# Substitutions in a minibinder against an SMP-30/gluconolactonase/LRE family protein

A binder that lies along an exposed β-strand has two kinds of chemistry to satisfy. Backbone polar groups need hydrogen-bond partners to replace the water they lose, while the surrounding side chains, some oily and some charged, need compatible neighbours. This was the problem posed by a site of strands and loops on an SMP-30/gluconolactonase/LRE family protein from Planctomycetota. All structures and binding effects described here were computed, and experiments might show otherwise.

Target sequence: MPNGLTLWPDGGTLVVADWEHPALQTFRVEADGGLKFQDRYYGPVQIPAGQDKPGSDGMTVDDIGRLFVATHAGLQMFDPTGRPCGAITKPQTKFLSNVKFGGPDFDTVYVTSSDRIYKRKLKTKGTPHFLRAAVAATK

Starting binder, 69 residues: GSPSEGIQTQFDELPDGSFLVRAFSPKNKPLATLLVNPDGTIKILSREKDFEDDDNLRDRILPFFDVLN

Co-folded model of the target and the binder:
């Protein structure tokens, strides 16, 4: 069941999460917007004890291409080469659904968990896709 | 793949800014427990006798620790 999606910093690769399967899928984004070259660039999402599904959902990338995935195990990170680097435990026991960078220095990660929003400052910055749109929109 | 490719790691932040990092097999068998101090030094608290991949484990956890700390 495909669920969350995100783009690499250059917009050239789409990453798709599947709630039911630990494999993350990648696609090259072609010039016409078509998707090709489906691949499993990333190592698998970890599944915690007592679960049979990864619960992979919202995703985001930082500015050097680290991937962050909201999962049953918590917020899981992958390095730019697709290696799993672990999961940080959820801020509460309820499901973790989405993740995005924001804040004044764009280094704060926000996560949604059921009825709550949590934040944490990281030693990295999100991909500033909104800055590209804002620059293109300026007069 | 290699035995370390399927290793799962779970990070729990402690009040002093250190992290408790637990490593598991893909089937959730406990393999090791580490303490990562705020300065990035690692103390092994426990590990299974036949778990010998300390350097690969460090390579898997330190990138996330560096982002979190």
């Amino acid at each position: 069941m495909p669920n969350g999606l995100t783009l690499w910093p250059d917009g050239g690769t789409l990453v798709v999460a599947d709630w039911e399967h630990p494999a993350l899928q990648t696609f090259r984004v072609e010039a016409d917007g078509g998707l090709k070259f489906q691949d499993r660039y990333y190592g698998p999402v970890q599944i915690p004890a007592g679960q049979d599904k990864p619960g992979s959902d919202g995703m985001t990338v930082d500015d050097i291409g680290r991937l962050f995935v909201a999962t049953h195990a918590g917020l899981q990170m992958f390095d730019p080469t697709g290696r799993p680097c672990g999961a940080i435990t959820k801020p509460q026991t309820k499901f973790l659904s989405n993740v995005k960078f924001g804040g004044p220095d764009f280094d704060t990660v926000y996560v949604t968990s059921s009825d709550r929003i949590y934040k944490r400052k990281l030693k990295t910055k999100g991909t500033p896709h909104f800055l590209r749109a804002a620059v293109a929109a300026t007069k | 793949g290699s035995p370390s490719e399927g290793i799962q790691t779970q990070f729990d932040e402690l009040p002093d800014g250190s992290f408790l990092v637990r490593a598991f097999s893909p089937k959730n068998k406990p393999l090791a427990t580490l303490l990562v101090n705020p300065d990035g030094t690692i103390k092994i608290l426990s590990r299974e006798k036949d778990f010998e991949d300390d350097d690969n484990l460090r390579d898997r956890i330190l990138p996330f620790f560096d982002v979190l700390n």

In the starting model, the binder's first strand paired with the target's backbone at Ala87 and Thr89, and its helix lay against the surface around Met77, Cys85 and Ile88. Each mutant was made from the current lead, initially this design, and compared with it.

## Leucine in place of Phe19

Phe19, on the binder's second strand, only grazed the target's Ile88 and Arg120. Introducing leucine was predicted to lower binding sharply, and no reliable pose emerged. Such light contact hardly explained the loss, so the ring may have served to support the binder's own fold.

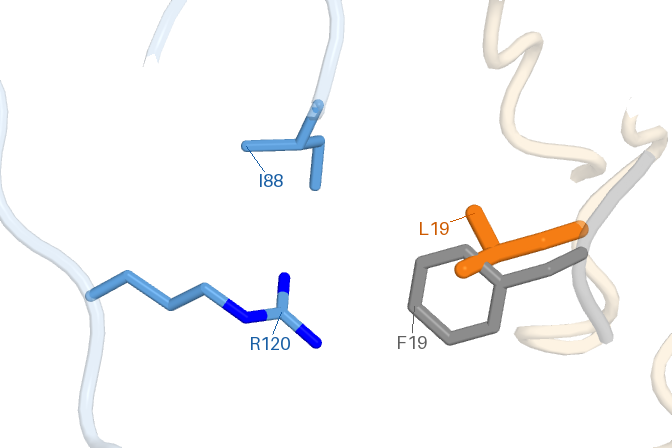
Leucine in place of Phe19, overlaid near target Ile88 and Arg120, with the old side chain gray, the new one orange and target residues blue. Only one of the repeated predictions is pictured each time, with dashes for its possible hydrogen bonds; the text goes by what most predictions agree on, which may be fewer bonds.

## Glutamine in place of Asn28

The binder's loop residue Asn28 hydrogen-bonded to the backbone of target Ile47 and rested against Ala49. Glutamine was expected to leave the complex about as stable, and the lead stood. The longer amide kept these contacts, reached the Ala49 backbone and touched Pro48, without evident benefit.

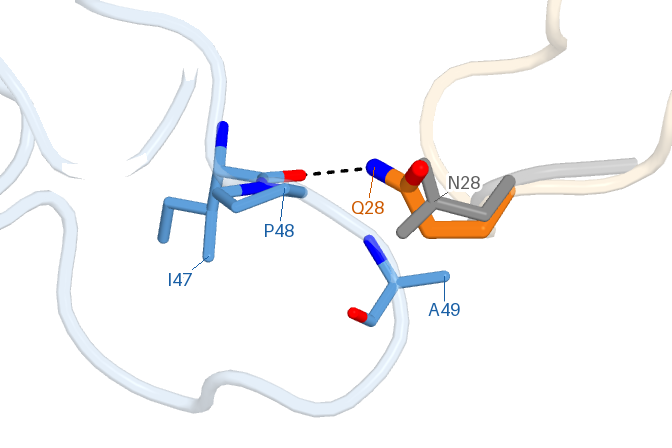
Glutamine in place of Asn28, with target Ile47, Pro48 and Ala49.

## Valine in place of Ile7

Ile7, in the loop before the binder's first strand, had no persistent contact with the target. The valine mutant outperformed the current lead in predicted binding and replaced it. Valine made no lasting contact either. Elsewhere, binder Arg60 settled against target Arg83, while binder Pro63 drew away from Cys85. Any benefit was presumably indirect, and the contacts did not account for it.

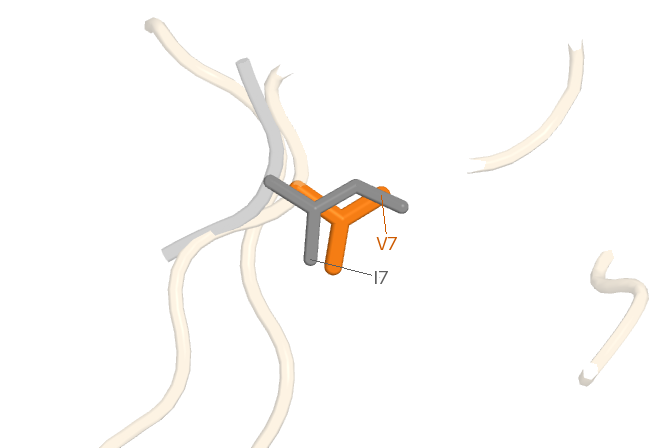
Valine in place of Ile7, with no target residue near enough to draw.

## Tyrosine in place of Phe11

Binder Phe11 paired through its backbone with target Ala87 and Thr89 and lay against Ala87 and Ile88. The likely effect of tyrosine was binding neither stronger nor weaker, so it was not retained. It preserved the pairing, packed against Gly86 and Ile88, and hydrogen-bonded to the Cys85 backbone. Binder Thr9 and Gln10 also gained bonds to the target's backbone. The new bonds may merely have replaced bonds to water.

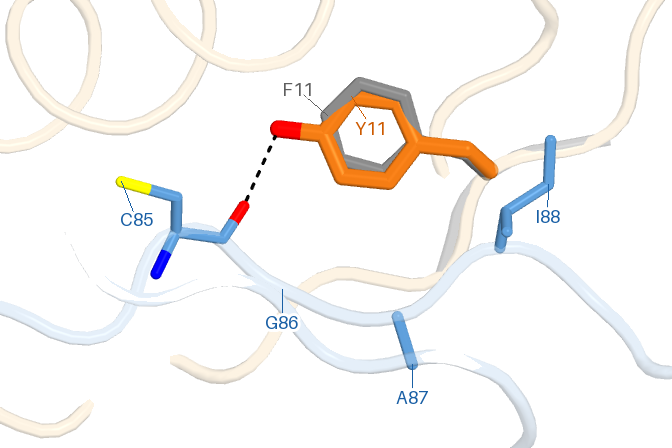
Tyrosine in place of Phe11, with target Cys85, Gly86, Ala87 and Ile88.

## Aspartate in place of Glu13

Glu13, on the binder's first strand, formed a salt bridge with target Arg120. The aspartate mutant lost much of its predicted affinity. It adopted a different pose, with Asp13 paired to target Lys100 and lying against His129. Since the charge was conserved, the shorter side chain probably could not reach Arg120 properly from the original position.

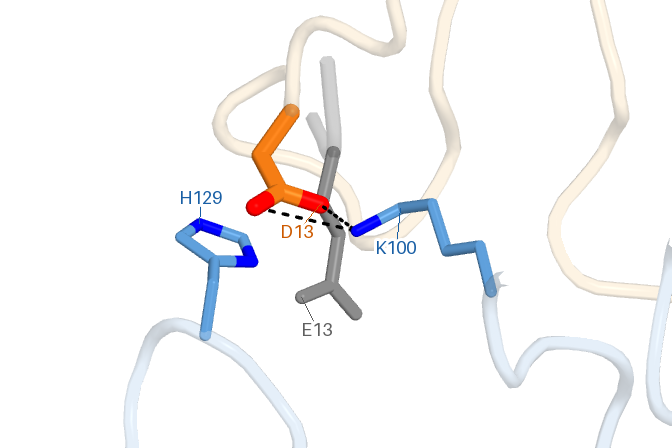
Aspartate in place of Glu13, overlaid with target Lys100 and His129.

## Tryptophan in place of Gln10

In the current lead, binder Gln10 hydrogen-bonded to target Thr89 and the backbone of Ala73. Tryptophan severely compromised computed affinity, and the model could not place the binder with confidence. A rigid indole was probably too bulky for this polar niche and unable to reproduce the amide's bonds.

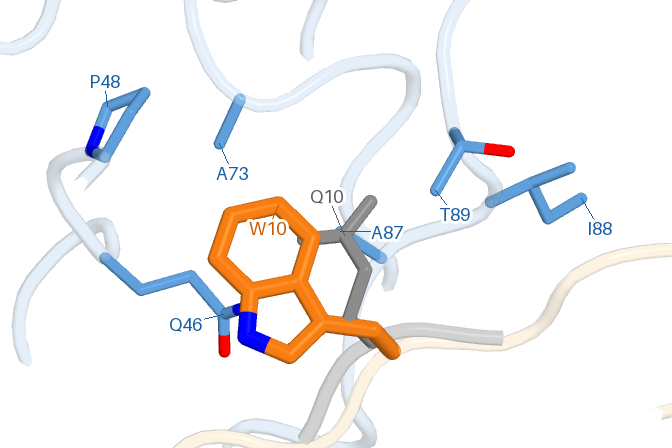
Tryptophan in place of Gln10, with target Gln46, Pro48, Ala73, Ala87, Ile88 and Thr89.

## Alanine in place of Pro63

Pro63, in the binder's helix, now only brushed target Met77 and Cys85. Introducing alanine was predicted to raise binding, and this mutant, which also carried Val7, became the current lead. Alanine touched the same residues just as lightly, while binder Gln10 regained a hydrogen bond to target Gln46. Unlike proline, alanine has a backbone NH and favors a helix, so it may have steadied this segment.

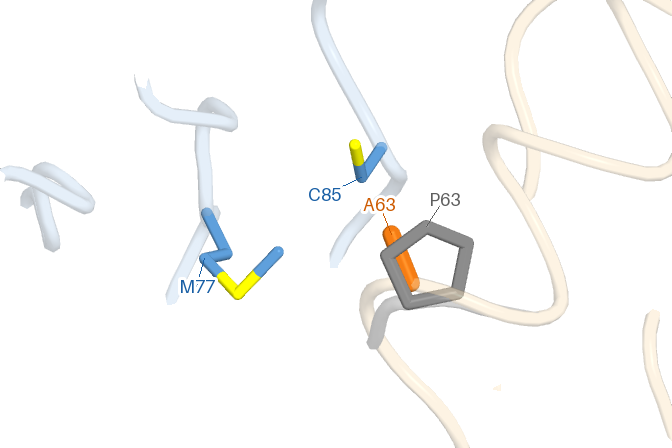
Alanine in place of Pro63, with target Met77 and Cys85.

## Tyrosine in place of Phe11, alongside Ala63

In the new lead, Phe11 still paired with target Ala87 and Thr89 and packed against Ala87 and Ile88. Tyrosine was expected to leave the strength of the complex essentially unchanged, and was set aside. The bond to the Cys85 backbone reappeared, as did those from binder Thr9 and Gln10, and the ring covered Gly86, Ala87 and Ile88. Additional hydrogen bonds again brought no apparent advantage.

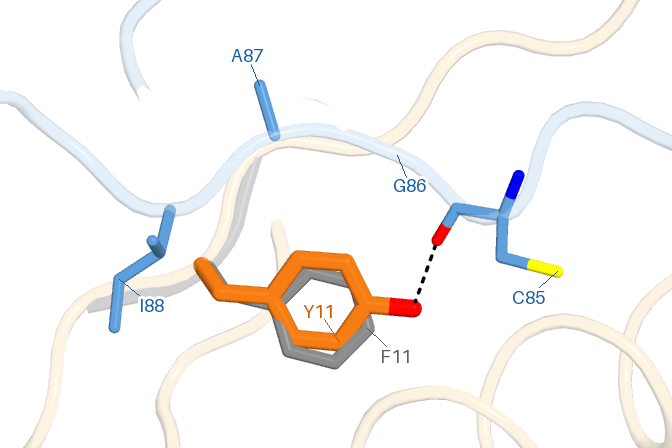
Tyrosine in place of Phe11 in the Ala63 binder, with target Cys85 through Ile88.

## Aspartate in place of Glu13, alongside Ala63

Binder Glu13 had likewise kept its salt bridge to target Arg120. The aspartate mutant fell far short of the current lead in predicted binding. The binder again moved, bringing Asp13 to target Lys100 and His129, which supported the inference that reach mattered as well as charge.

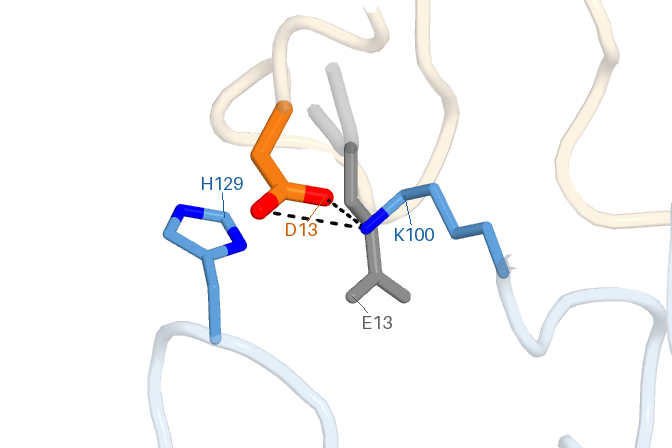
Aspartate in place of Glu13 in the Ala63 binder, overlaid with target Lys100 and His129.

## Tryptophan in place of Phe11

The ring of binder Phe11 lay over target Ala87 and Ile88. With tryptophan, the likely result was binding of about the same strength, and phenylalanine stayed. The indole also covered Gly86, and the strand pairing held. Binder Gln8 gained contacts with target Pro44, Gln76 and Pro84, while Asn28 lost its packing against Ala49. The position appeared roomy enough for any of the aromatic rings tried.

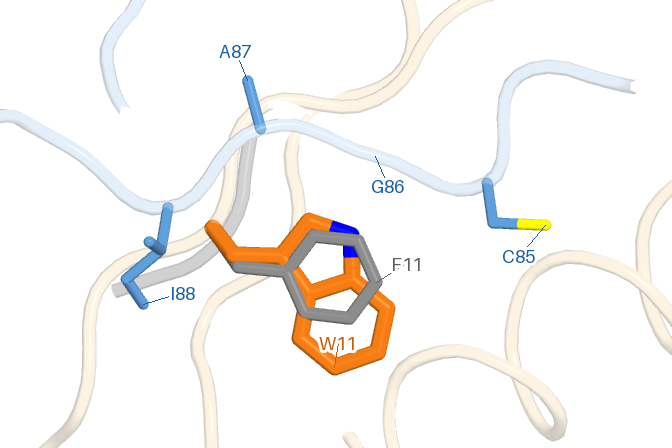
Tryptophan in place of Phe11, with target Cys85 through Ile88.

## Proline in place of Asp53

Asp53 lay in a binder loop without sustained target contact. The proline mutant kept its predicted affinity and was not carried forward. Proline also stayed clear of the target, and the loop apparently tolerated both the stiffer backbone and the lost charge.

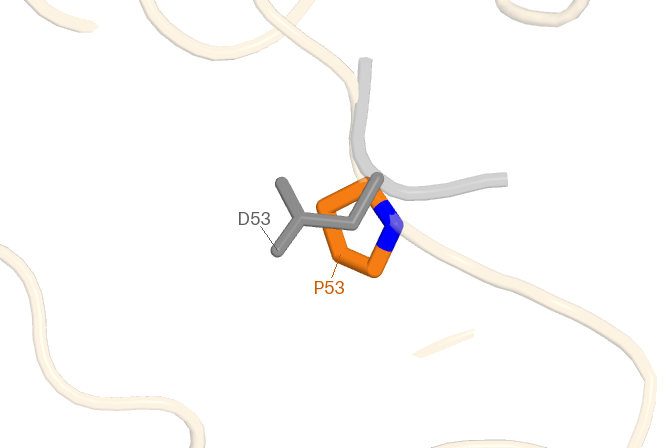
Proline in place of Asp53, with no target residue within drawing range.

## Aspartate in place of Val67

Val67, late in the binder's helix, nestled among target Arg66, Phe68, Met77 and Leu122 and shared a backbone hydrogen bond with Lys123. Aspartate greatly compromised modelled affinity. The pose changed, leaving Asp67 without a stable contact. Burying a carboxylate among mostly nonpolar groups was probably too costly, despite the nearby arginine.

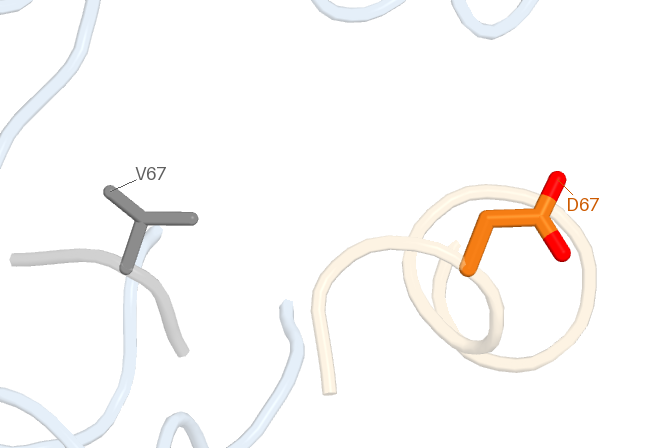
Aspartate in place of Val67, overlaid, with no target residue close enough to show.

## Proline in place of Phe64

From the binder's helix, Phe64 spread across target Met77, Cys85, Gly86, Ala87 and Ile88. Introducing proline was predicted to lower binding drastically. The binder took another pose, in which Pro64 had no lasting contact. The substitution removed a broad hydrophobic surface and probably distorted the helix as well.

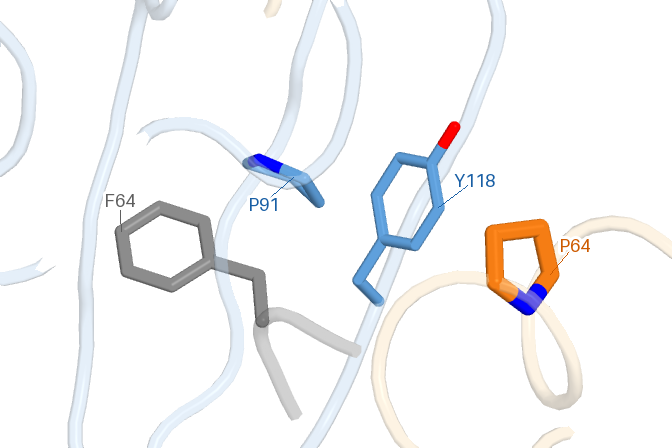
Proline in place of Phe64, overlaid with target Pro91 and Tyr118.

## Leucine in place of Phe64

This substitution altered the same ring, which lay over target Met77 and Cys85 through Ile88. Leucine was expected to leave the complex about as strong, and the lead was unchanged. It kept those contacts except Ala87, although binder Phe11 lost its packing on Ala87 and Ile88, and Gln10 its bond to Gln46. A sizeable aliphatic group thus seemed sufficient.

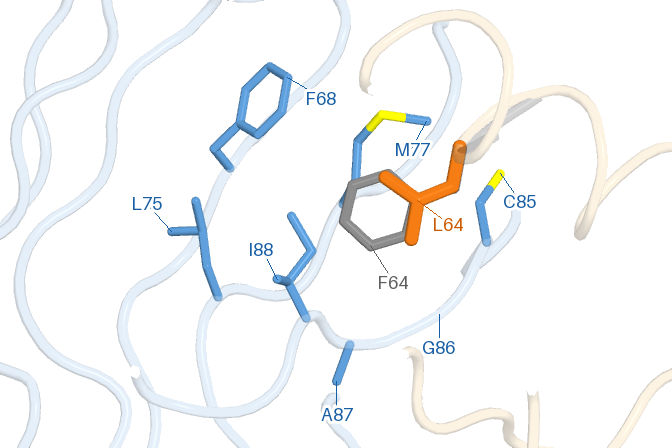
Leucine in place of Phe64, with target Phe68, Leu75, Met77 and Cys85 through Ile88.

## Alanine in place of Phe64

Alanine reduced the binder side chain spanning target Met77 to Ile88 to a methyl group. This mutant underperformed the current lead in predicted binding. Ala64 reached only Met77 and Cys85. Binder Phe11 exchanged its contact with Ile88 for Gly86, and the bonds from Gln10 to target Gln46 and Asn69 to target Lys123 disappeared. Because alanine suits a helix, the loss more likely reflected an underfilled hydrophobic patch.

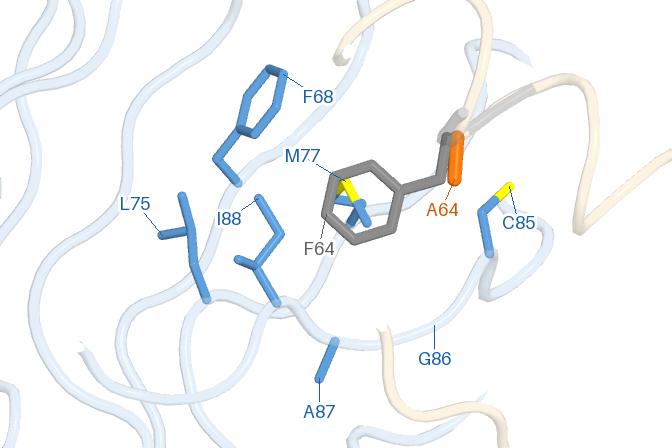
Alanine in place of Phe64, with target Phe68, Leu75, Met77 and Cys85 through Ile88.

## Tyrosine in place of Phe19

Binder Phe19 remained in only glancing contact with target Ile88 and Arg120. The likely effect of tyrosine was no appreciable change in binding, and it was not adopted. It added a hydrogen bond to Arg120. Set beside the leucine result, this suggested that the aromatic ring mattered more than the extra bond.

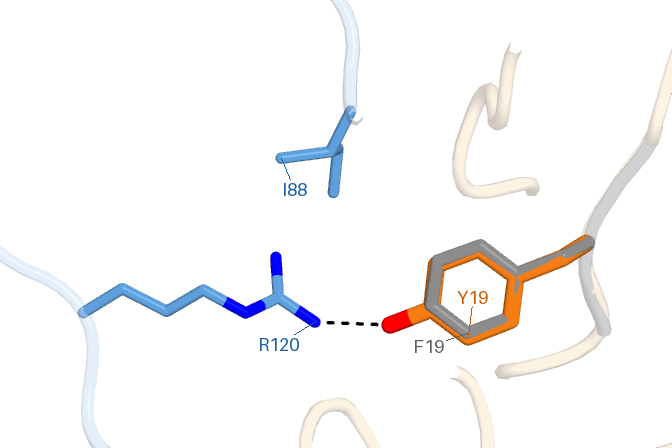
Tyrosine in place of Phe19, with target Ile88 and Arg120.

## Tyrosine in place of Arg60

Arg60, in the binder's helix, lay against target Arg83 and Cys85 and hydrogen-bonded to the Pro84 backbone. The tyrosine mutant lost predicted affinity. Its ring preserved the packing but not the hydrogen bond, which suggested that a flexible donor suited this spot better than an aromatic surface.

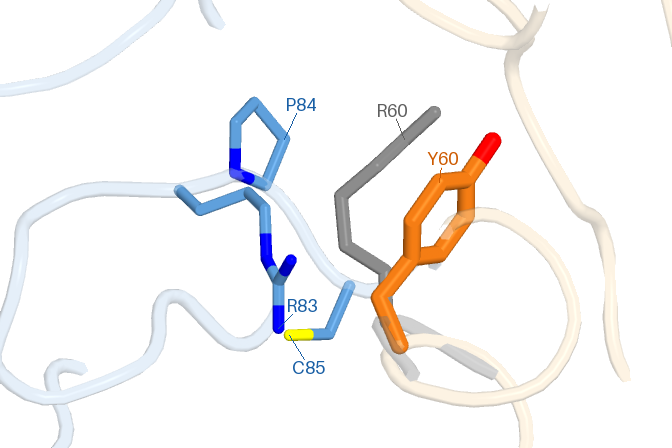
Tyrosine in place of Arg60, with target Arg83, Pro84 and Cys85.

## Arginine in place of Asn28

Binder Asn28 still bonded to the backbone of target Ile47 and touched Ala49. Arginine spared computed affinity without improving it, so asparagine remained. Arg28 bonded to the backbones of Ile47 and Gln51 and lay along Ile47 and Pro48, while binder Phe11 gained contact with Gly86. The target's loop seemed to accept donors of quite different lengths.

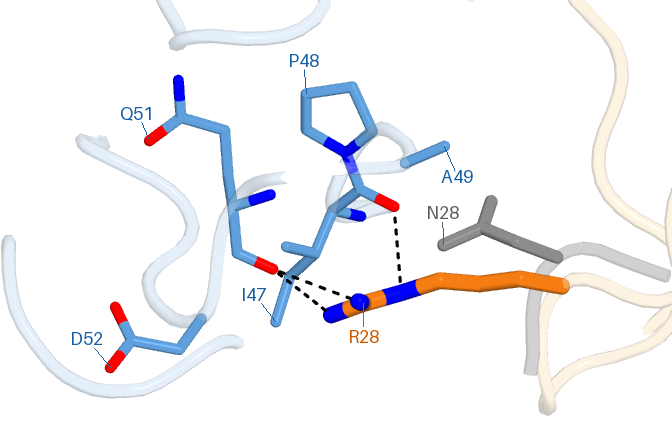
Arginine in place of Asn28, with target Ile47, Pro48, Ala49, Gln51 and Asp52.

## Phenylalanine in place of Arg60

This substitution removed the binder arginine that bonded to the backbone of target Pro84 and packed against Arg83 and Cys85. Introducing phenylalanine was predicted to lower binding steeply, and no dependable pose was found. Like tyrosine, it presumably could not replace the bond to Pro84, although the contacts did not explain why it fared so much worse.

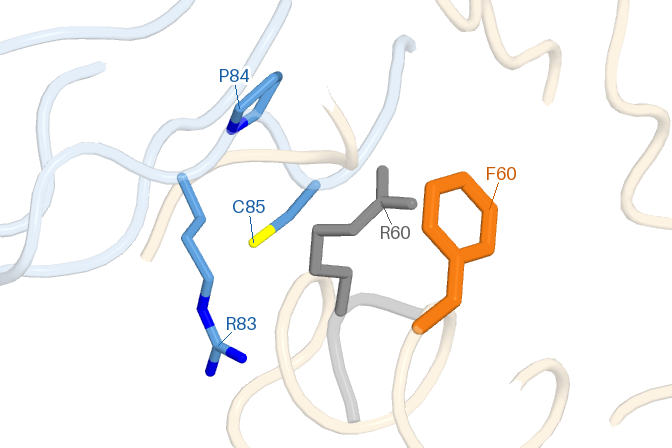
Phenylalanine in place of Arg60, overlaid with target Arg83, Pro84 and Cys85.

## The final design and the requirements of the target

The best design carried valine in place of Ile7 and alanine in place of Pro63. Its predicted binding was far better than that of the starting binder, and its interface was modelled with confidence.

Final sequence: GSPSEGVQTQFDELPDGSFLVRAFSPKNKPLATLLVNPDGTIKILSREKDFEDDDNLRDRILAFFDVLN

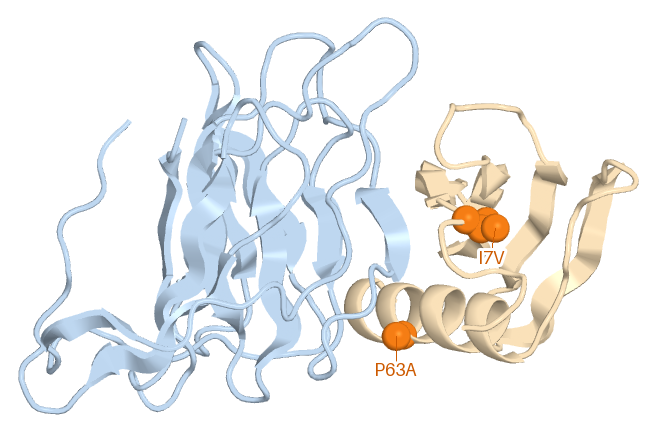
The final complex, with the target pale blue, the binder pale orange and the side chains that differ from the start shown as orange spheres.

The predictions favored a binder strand paired, through Thr9 and Phe11, with target Ala87 and Thr89. Along it, they favored glutamine at 10 to bond with target Gln46, Ala73 and Thr89, an aromatic residue at 11, and glutamate at 13 to reach Arg120. Binder position 19 appeared to need an aromatic ring, whereas position 28 accepted each hydrogen-bond donor tried against the Ile47 backbone.

In the binder's helix, the models favored arginine at 60 for the backbone of target Pro84, a large hydrophobic residue at 64 over Met77 and Ile88, and nonpolar valine at 67 against Phe68 and Leu122. Leu68 also packed against target Ile88 and Arg120, but was not varied. Both predicted gains came from positions with little or no target contact, while added hydrogen bonds were no guarantee of improvement. The predictions argued against tryptophan at 10, a shorter acid at 13, leucine at 19, aromatic rings at 60, proline at 63 or 64, a small side chain at 64 and a carboxylate at 67.